The target is a ParE-like toxin domain-containing protein from a Dehalococcoidia bacterium.

Target sequence: MKSRTEARFWRAVDRLTPEVRRRAGIAFRQFSEDPSTRSLEFKKVGEPSLCSVRVTDAVRALGYLEGDTITWFWIGLHDEYIRRIRTS

Starting nanobody sequence: QVQLQESGGGLVQAGGSLRLSCAASGTNLDGYIRGWYRQAPGKEREFVATIYPAGSTEYADSVKGRFTISRDNAKNTVYLQMNSLKPEDTAVYYCAVLDFFKGEYLYWGQGTQVTVSS

The predicted pose of the binder on its target:
Amino acid sequence: MKSRTEARFWRAVDRLTPEVRRRAGIAFRQFSEDPSTRSLEFKKVGEPSLCSVRVTDAVRALGYLEGDTITWFWIGLHDEYIRRIRTS
Amino acid sequence: QVQLQESGGGLVQAGGSLRLSCAASGTNLDGYIRGWYRQAPGKEREFVATIYPAGSTEYADSVKGRFTISRDNAKNTVYLQMNSLKPEDTAVYYCAVLDFFKGEYLYWGQGTQVTVSS
């Protein structure tokens, strides 16, 4: 699984604390090695290709999957994640 | 193919300032974390500062308030402004590029010596 980013993903990363950024790095490394890792809860959450991973109990990331490449566009708190996936 | 070149090191009196530069060639690094590390004789290489693609920064406690990392994406260059230098800052300074998604250091510079005298 390959990762790409939109510029807005990095703006979202900037809003995280340093500790949460470290946790996100661990989560994304595990995702790169094995997307099926249970703690990541990688799944389709919207159309046509909206997917999510769990970074921490409180933090989720969103991307669009095309082939073997996911393009990350957002990371943030669970409440905002719920709002974002409701509109898909 | 990718090369990092540090510059701006040298000998400086305690309390002085230096500005390090790390110019990259071979590829655009806008989407990568850029960082500075240092290694003093007989010690392990230690973290100094990082800057994220959108501009967020992190610093080692020992340099916070004295050092400032910045980037100029048009020049593919990262900088370290070092103020209020102390003899303890004496080290070889290395720039690095980190892939956030793999947790790997992709590239390291050759290093530039900074020596702070009393």

All structures and binding effects here come from computation, not experiment.

## Mutant 1: positions 52, 55, 56 and 101

The binder swaps are tyrosine 52 to arginine, glycine 55 to serine, serine 56 to arginine and phenylalanine 101 to tyrosine. The first three, in the CDR2 loop, share contacts with target Trp10, Val13, Asp14 and Arg21, while Phe101 in CDR3 meets an aromatic cluster. Predicted affinity declines sharply against the parent (the best design so far, here the starting one). No reliable binding arrangement emerges, and no single swap can be blamed.

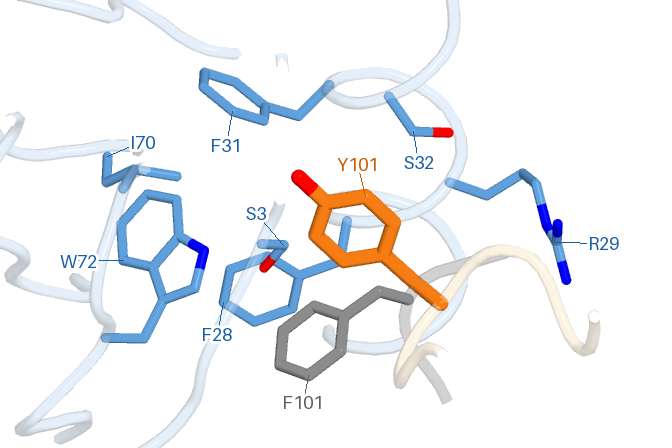
Phenylalanine 101 to tyrosine, with the old side chain gray, the new one orange, and target residues including Phe28 and Trp72 blue. Each close-up shows one of several predicted models, with close polar atoms joined by dashes; some don't hold up in repeat predictions, and the text doesn't count them.

## Mutant 2: positions 53, 54, 56 and 100

Binder proline 53 goes to leucine, alanine 54 to aspartate, serine 56 to tryptophan and phenylalanine 100 to methionine. Ser56 hydrogen-bonds to target Asp14 and Arg21, and the others all touch target Trp10. The prediction classifies this mutant as strongly affinity-reducing. Its placement is uncertain, perhaps because so much changes around Trp10.

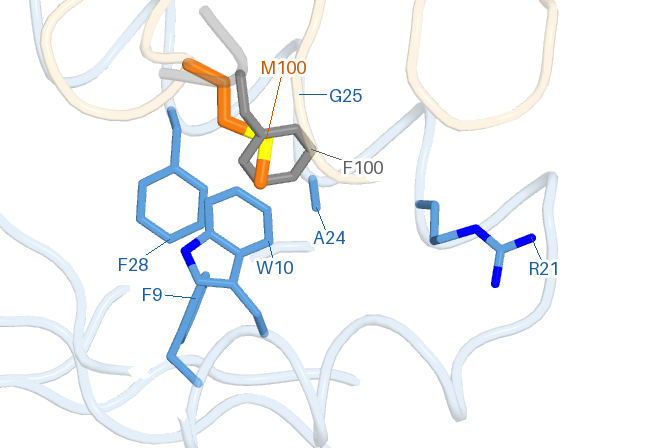
Phenylalanine 100 to methionine, with target Phe9, Trp10 and Phe28.

## Mutant 3: positions 31, 52, 55 and 100

The swaps are glycine 31 to leucine in CDR1, tyrosine 52 to leucine, glycine 55 to serine and phenylalanine 100 to alanine. Binder Gly31 grazes target Trp10, both aromatic rings rest against it, and Gly55 bonds to target Asp14. The variant shows a large computed loss in affinity. It finds no dependable fit, plausibly because two rings are gone, though their effect is not isolated.

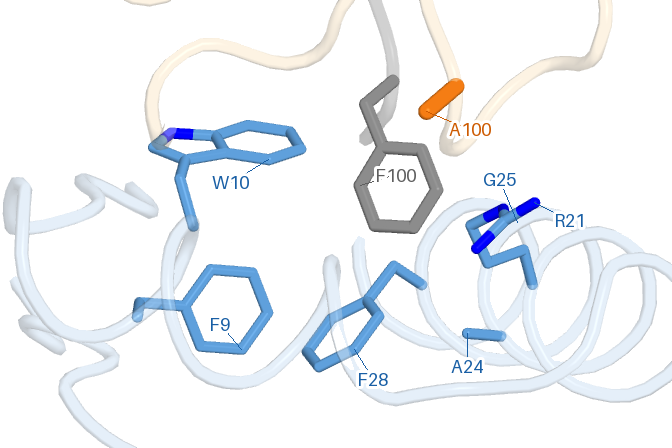
Phenylalanine 100 to alanine, with target Phe9, Trp10 and Phe28.

## Mutant 4: position 54

Alanine 54 to valine enlarges a CDR2 residue lying against target Trp10 and Arg11. Introducing it greatly decreases predicted affinity. Valine keeps both neighbors, but binder Phe101 loses contact with Trp10. The branched side chain may shift how the binder sits on this helix.

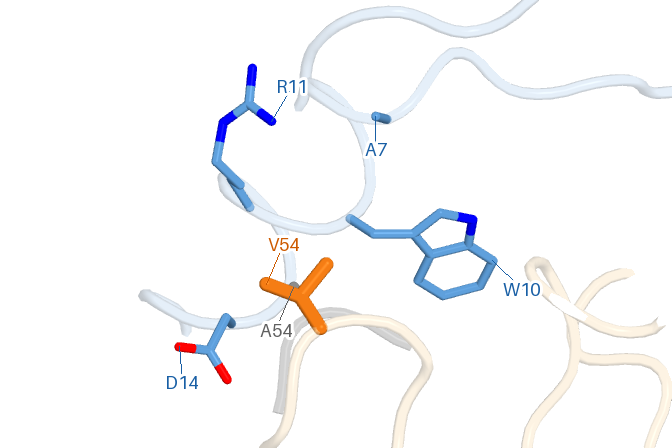
Alanine 54 to valine, with target Trp10, Arg11 and Asp14.

## Mutant 5: positions 56, 58, 100 and 101

This mutant combines serine 56 to isoleucine, glutamate 58 to arginine, phenylalanine 100 to tyrosine and phenylalanine 101 to leucine. In the parent, Ser56 and Glu58 hold target Arg21 by a hydrogen bond and a salt bridge, and both phenylalanines meet target Phe9, Trp10 and Phe28. Modelled binding comes out far weaker than the parent's. The new contacts are unresolved, but charge repulsion from Arg21 may contribute.

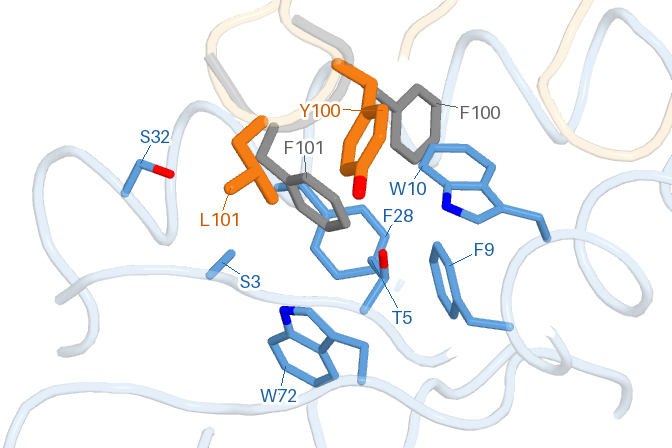
Phenylalanine 101 to leucine and phenylalanine 100 to tyrosine, overlaid on the parent complex with target Trp10, Phe28 and Trp72.

## Mutant 6: position 105

Tyrosine 105 to proline alters a CDR3 residue with no lasting target contact. Predicted affinity holds steady, and the parent stays. Proline also makes no stable contact. Binder Phe101 loses its contact with target Trp10 and its backbone bond to target Arg29, apparently at little cost.

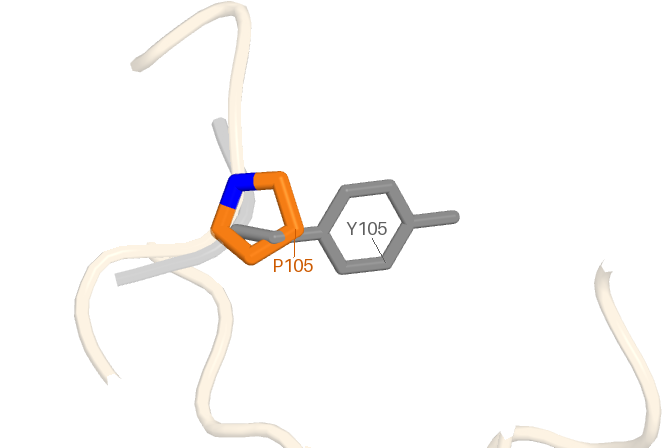
Tyrosine 105 to proline, with no target residue near enough to draw.

## Mutant 7: position 55

Glycine 55 to proline changes a CDR2 residue whose backbone hydrogen-bonds to target Asp14. The mutant is classed as affinity-reducing in the prediction. Proline only brushes Asp14, and its lack of an amide hydrogen probably explains the missing bond. A new bond from binder Ser56 to the Asp14 backbone does not appear to compensate.

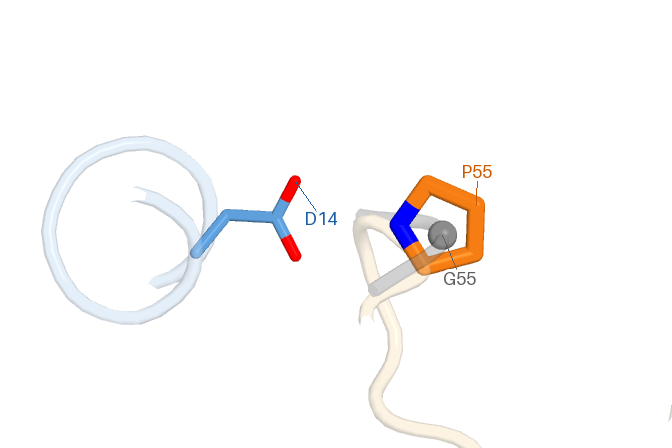
Glycine 55 to proline, with target Asp14.

## Mutant 8: position 101

Phenylalanine 101 to tyrosine now comes alone. The parent ring nestles among target Ser3, Thr5, Phe9, Trp10, Phe28 and Trp72, and its backbone bonds to target Arg29 and Ser32. The result is a large loss in computed affinity. Tyrosine keeps the backbone bonds but loses Phe9, Trp10 and Trp72, suggesting that this largely nonpolar pocket accommodates a hydroxyl poorly.

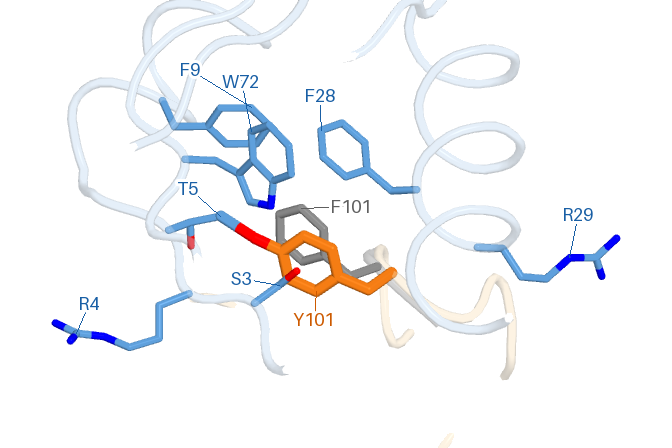
Phenylalanine 101 to tyrosine, with target Phe9, Phe28 and Trp72.

## Mutant 9: position 100

Phenylalanine 100 to glycine removes a CDR3 ring that touches target Phe9, Trp10, Ala24, Gly25 and Phe28. The swap greatly decreases predicted affinity. No well-defined complex results, probably because glycine leaves a hydrophobic surface uncovered and loosens the loop.

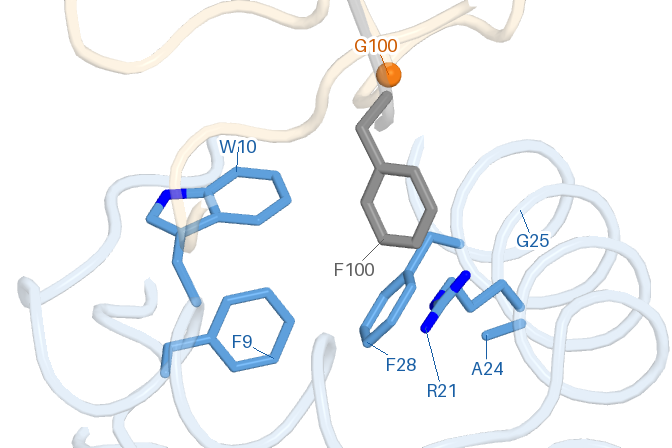
Phenylalanine 100 to glycine, overlaid on the parent complex with target Phe9, Trp10 and Phe28.

## Mutant 10: positions 55, 100, 101 and 102

The swaps are glycine 55 to arginine, phenylalanine 100 to threonine, phenylalanine 101 to methionine and lysine 102 to aspartate. In the parent, Gly55 bonds to target Asp14, the rings engage the aromatic cluster, and Lys102 skims target Arg29. Binding is expected to be far weaker than the parent's. The binder cannot be placed reliably, with loss of both rings one likely cause.

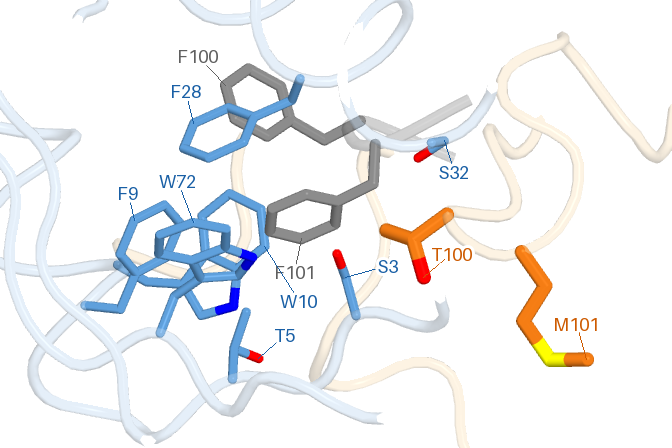
Phenylalanine 101 to methionine and phenylalanine 100 to threonine, overlaid on the parent complex with target Trp10, Phe28 and Trp72.

## Mutant 11: position 31

Glycine 31 to serine adds a small polar side chain where CDR1 grazes target Trp10. Predicted affinity improves, and this mutant becomes the parent. Serine lightly touches target Thr5 as well as Trp10, while binder Phe101 loses its backbone bond to target Arg29. These contacts do not clearly explain the gain.

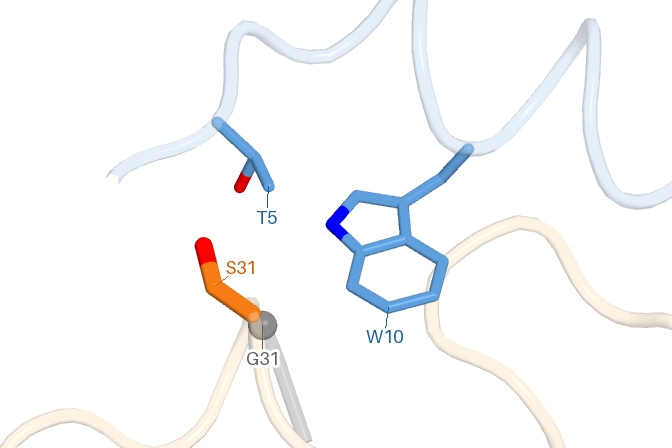
Glycine 31 to serine, with target Thr5 and Trp10.

## Mutant 12: position 100

Phenylalanine 100 to leucine replaces the ring lying between target Phe9, Trp10, Ala24, Gly25 and Phe28. The prediction rates it affinity-neutral, and it is not kept. Leucine retains the three aromatic neighbors, so hydrophobic bulk may suffice here. Target Trp10 gains contact with binder Ile33 but loses binder Tyr52 and Phe101, and binder Glu58 picks up target Pro18.

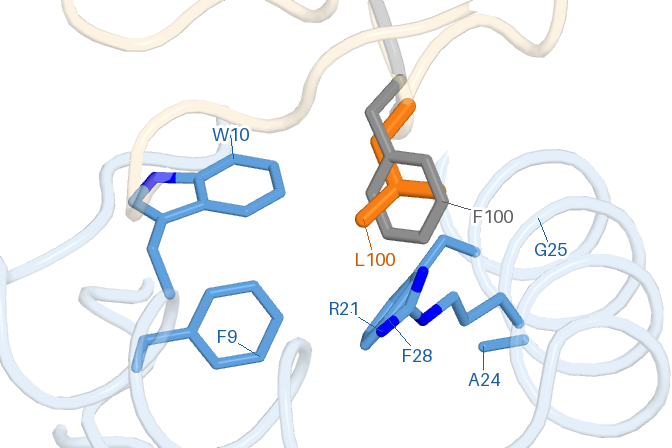
Phenylalanine 100 to leucine, with target Phe9, Trp10 and Phe28.

## Mutant 13: position 28

Asparagine 28 to aspartate puts a charge on a binder CDR1 residue with no persistent target contact. The variant shows essentially no change in computed affinity and is set aside. Aspartate also stays clear of the target, which probably explains the result.

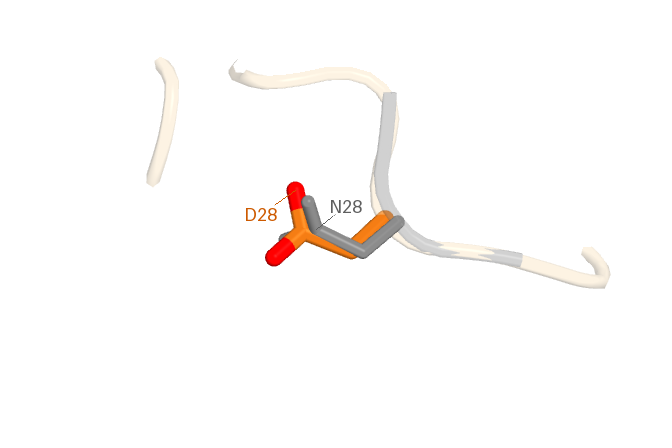
Asparagine 28 to aspartate, with no target residue within drawing range.

## Mutant 14: position 56

Serine 56 to alanine removes the hydroxyl from a CDR2 residue that hydrogen-bonds to target Asp14 and Arg21. Introducing it increases predicted affinity, giving a new parent that also carries Ser31. Alanine keeps the backbone bond and close contact with Asp14, and binder Glu58 gains contact with target Pro18. The hydroxyl's bonds may not have repaid the cost of shedding its water.

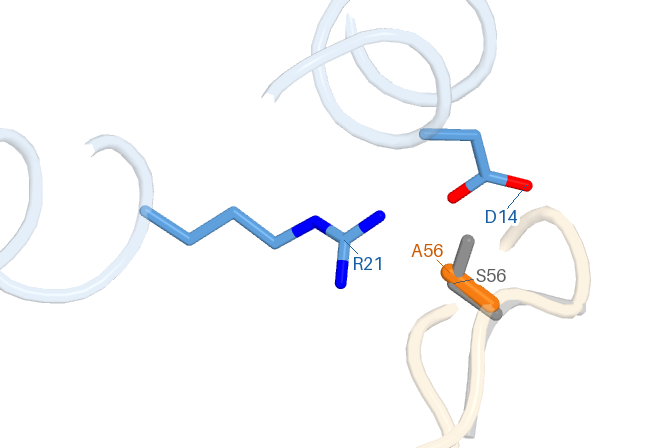
Serine 56 to alanine, with target Asp14 and Arg21.

## Mutant 15: positions 29, 33, 100 and 102

The swaps are leucine 29 to phenylalanine, isoleucine 33 to leucine, phenylalanine 100 to tyrosine and lysine 102 to arginine. The two CDR1 residues have no stable target contact, binder Phe100 lies against the aromatic cluster, and binder Lys102 brushes target Arg29. Modelled binding comes out stronger than the parent's, and all four swaps are carried forward.

Binder Tyr100 gives up target Phe9, keeps its other neighbors and hydrogen-bonds to the backbone of target Arg21 and Gly25. Binder Leu33 now rests on target Trp10, Arg102 skims target Arg29 and Ser32, and binder Phe29 stays out of the interface. The new bonds and packing plausibly help, but no swap is isolated. Tyr100 also appears in mutant 5, so it does not guarantee a gain.

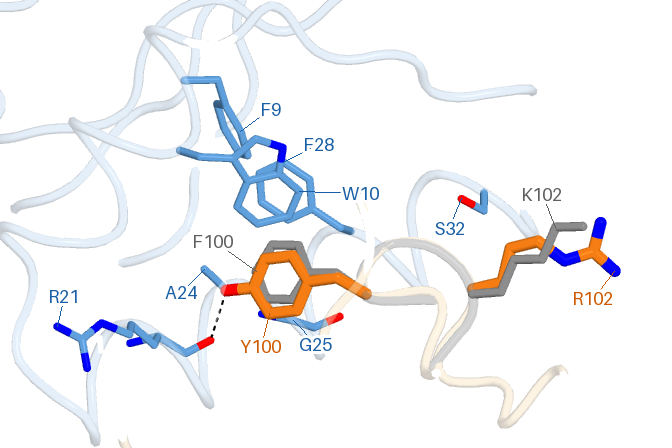
Phenylalanine 100 to tyrosine and lysine 102 to arginine, with target Trp10, Arg21, Gly25 and Ser32.

## Mutant 16: position 31

Serine 31 to aspartate adds a charge where CDR1 lightly touches target Thr5 and Trp10. Predicted affinity holds steady, and the parent stays. Aspartate makes the same glancing contacts, suggesting that this edge position tolerates small polar residues.

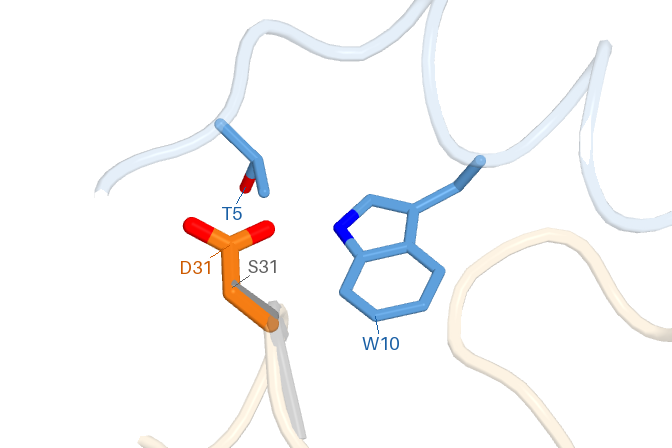
Serine 31 to aspartate, with target Thr5 and Trp10.

## The resulting binder and the target's preferences

The best design is mutant 15, which carries Phe29, Ser31, Leu33, Ala56, Tyr100 and Arg102. It is predicted to bind far better than the starting nanobody, with a confidently modelled interface.

Final sequence: QVQLQESGGGLVQAGGSLRLSCAASGTNFDSYLRGWYRQAPGKEREFVATIYPAGATEYADSVKGRFTISRDNAKNTVYLQMNSLKPEDTAVYYCAVLDYFRGEYLYWGQGTQVTVSS

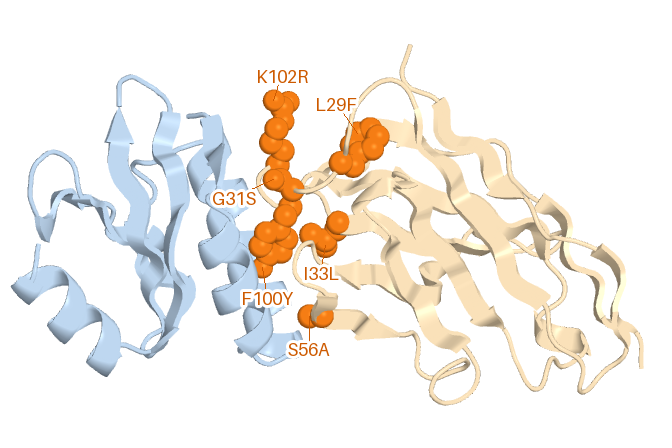
The final complex, with the target pale blue, the binder pale orange and side chains that differ from the start as orange spheres.

The predictions favor two bulky CDR3 side chains against the target's aromatic cluster. Binder position 101 prefers phenylalanine, whose backbone bonds to target Arg29 and Ser32 in the final model. Position 100 accepts phenylalanine or leucine, and in the best design a tyrosine that bonds to the target backbone. Binder Leu33, Tyr52, Pro53 and Ala54 complete the enclosure of target Trp10.

In CDR2, the predictions favor small residues at 54 to 56, with the Gly55 and Ala56 backbones bonding to target Asp14, while binder Glu58 retains its salt bridge to target Arg21. They argue against valine at 54, proline at 55, glycine at 100, tyrosine at 101, and replacing several core contact residues at once.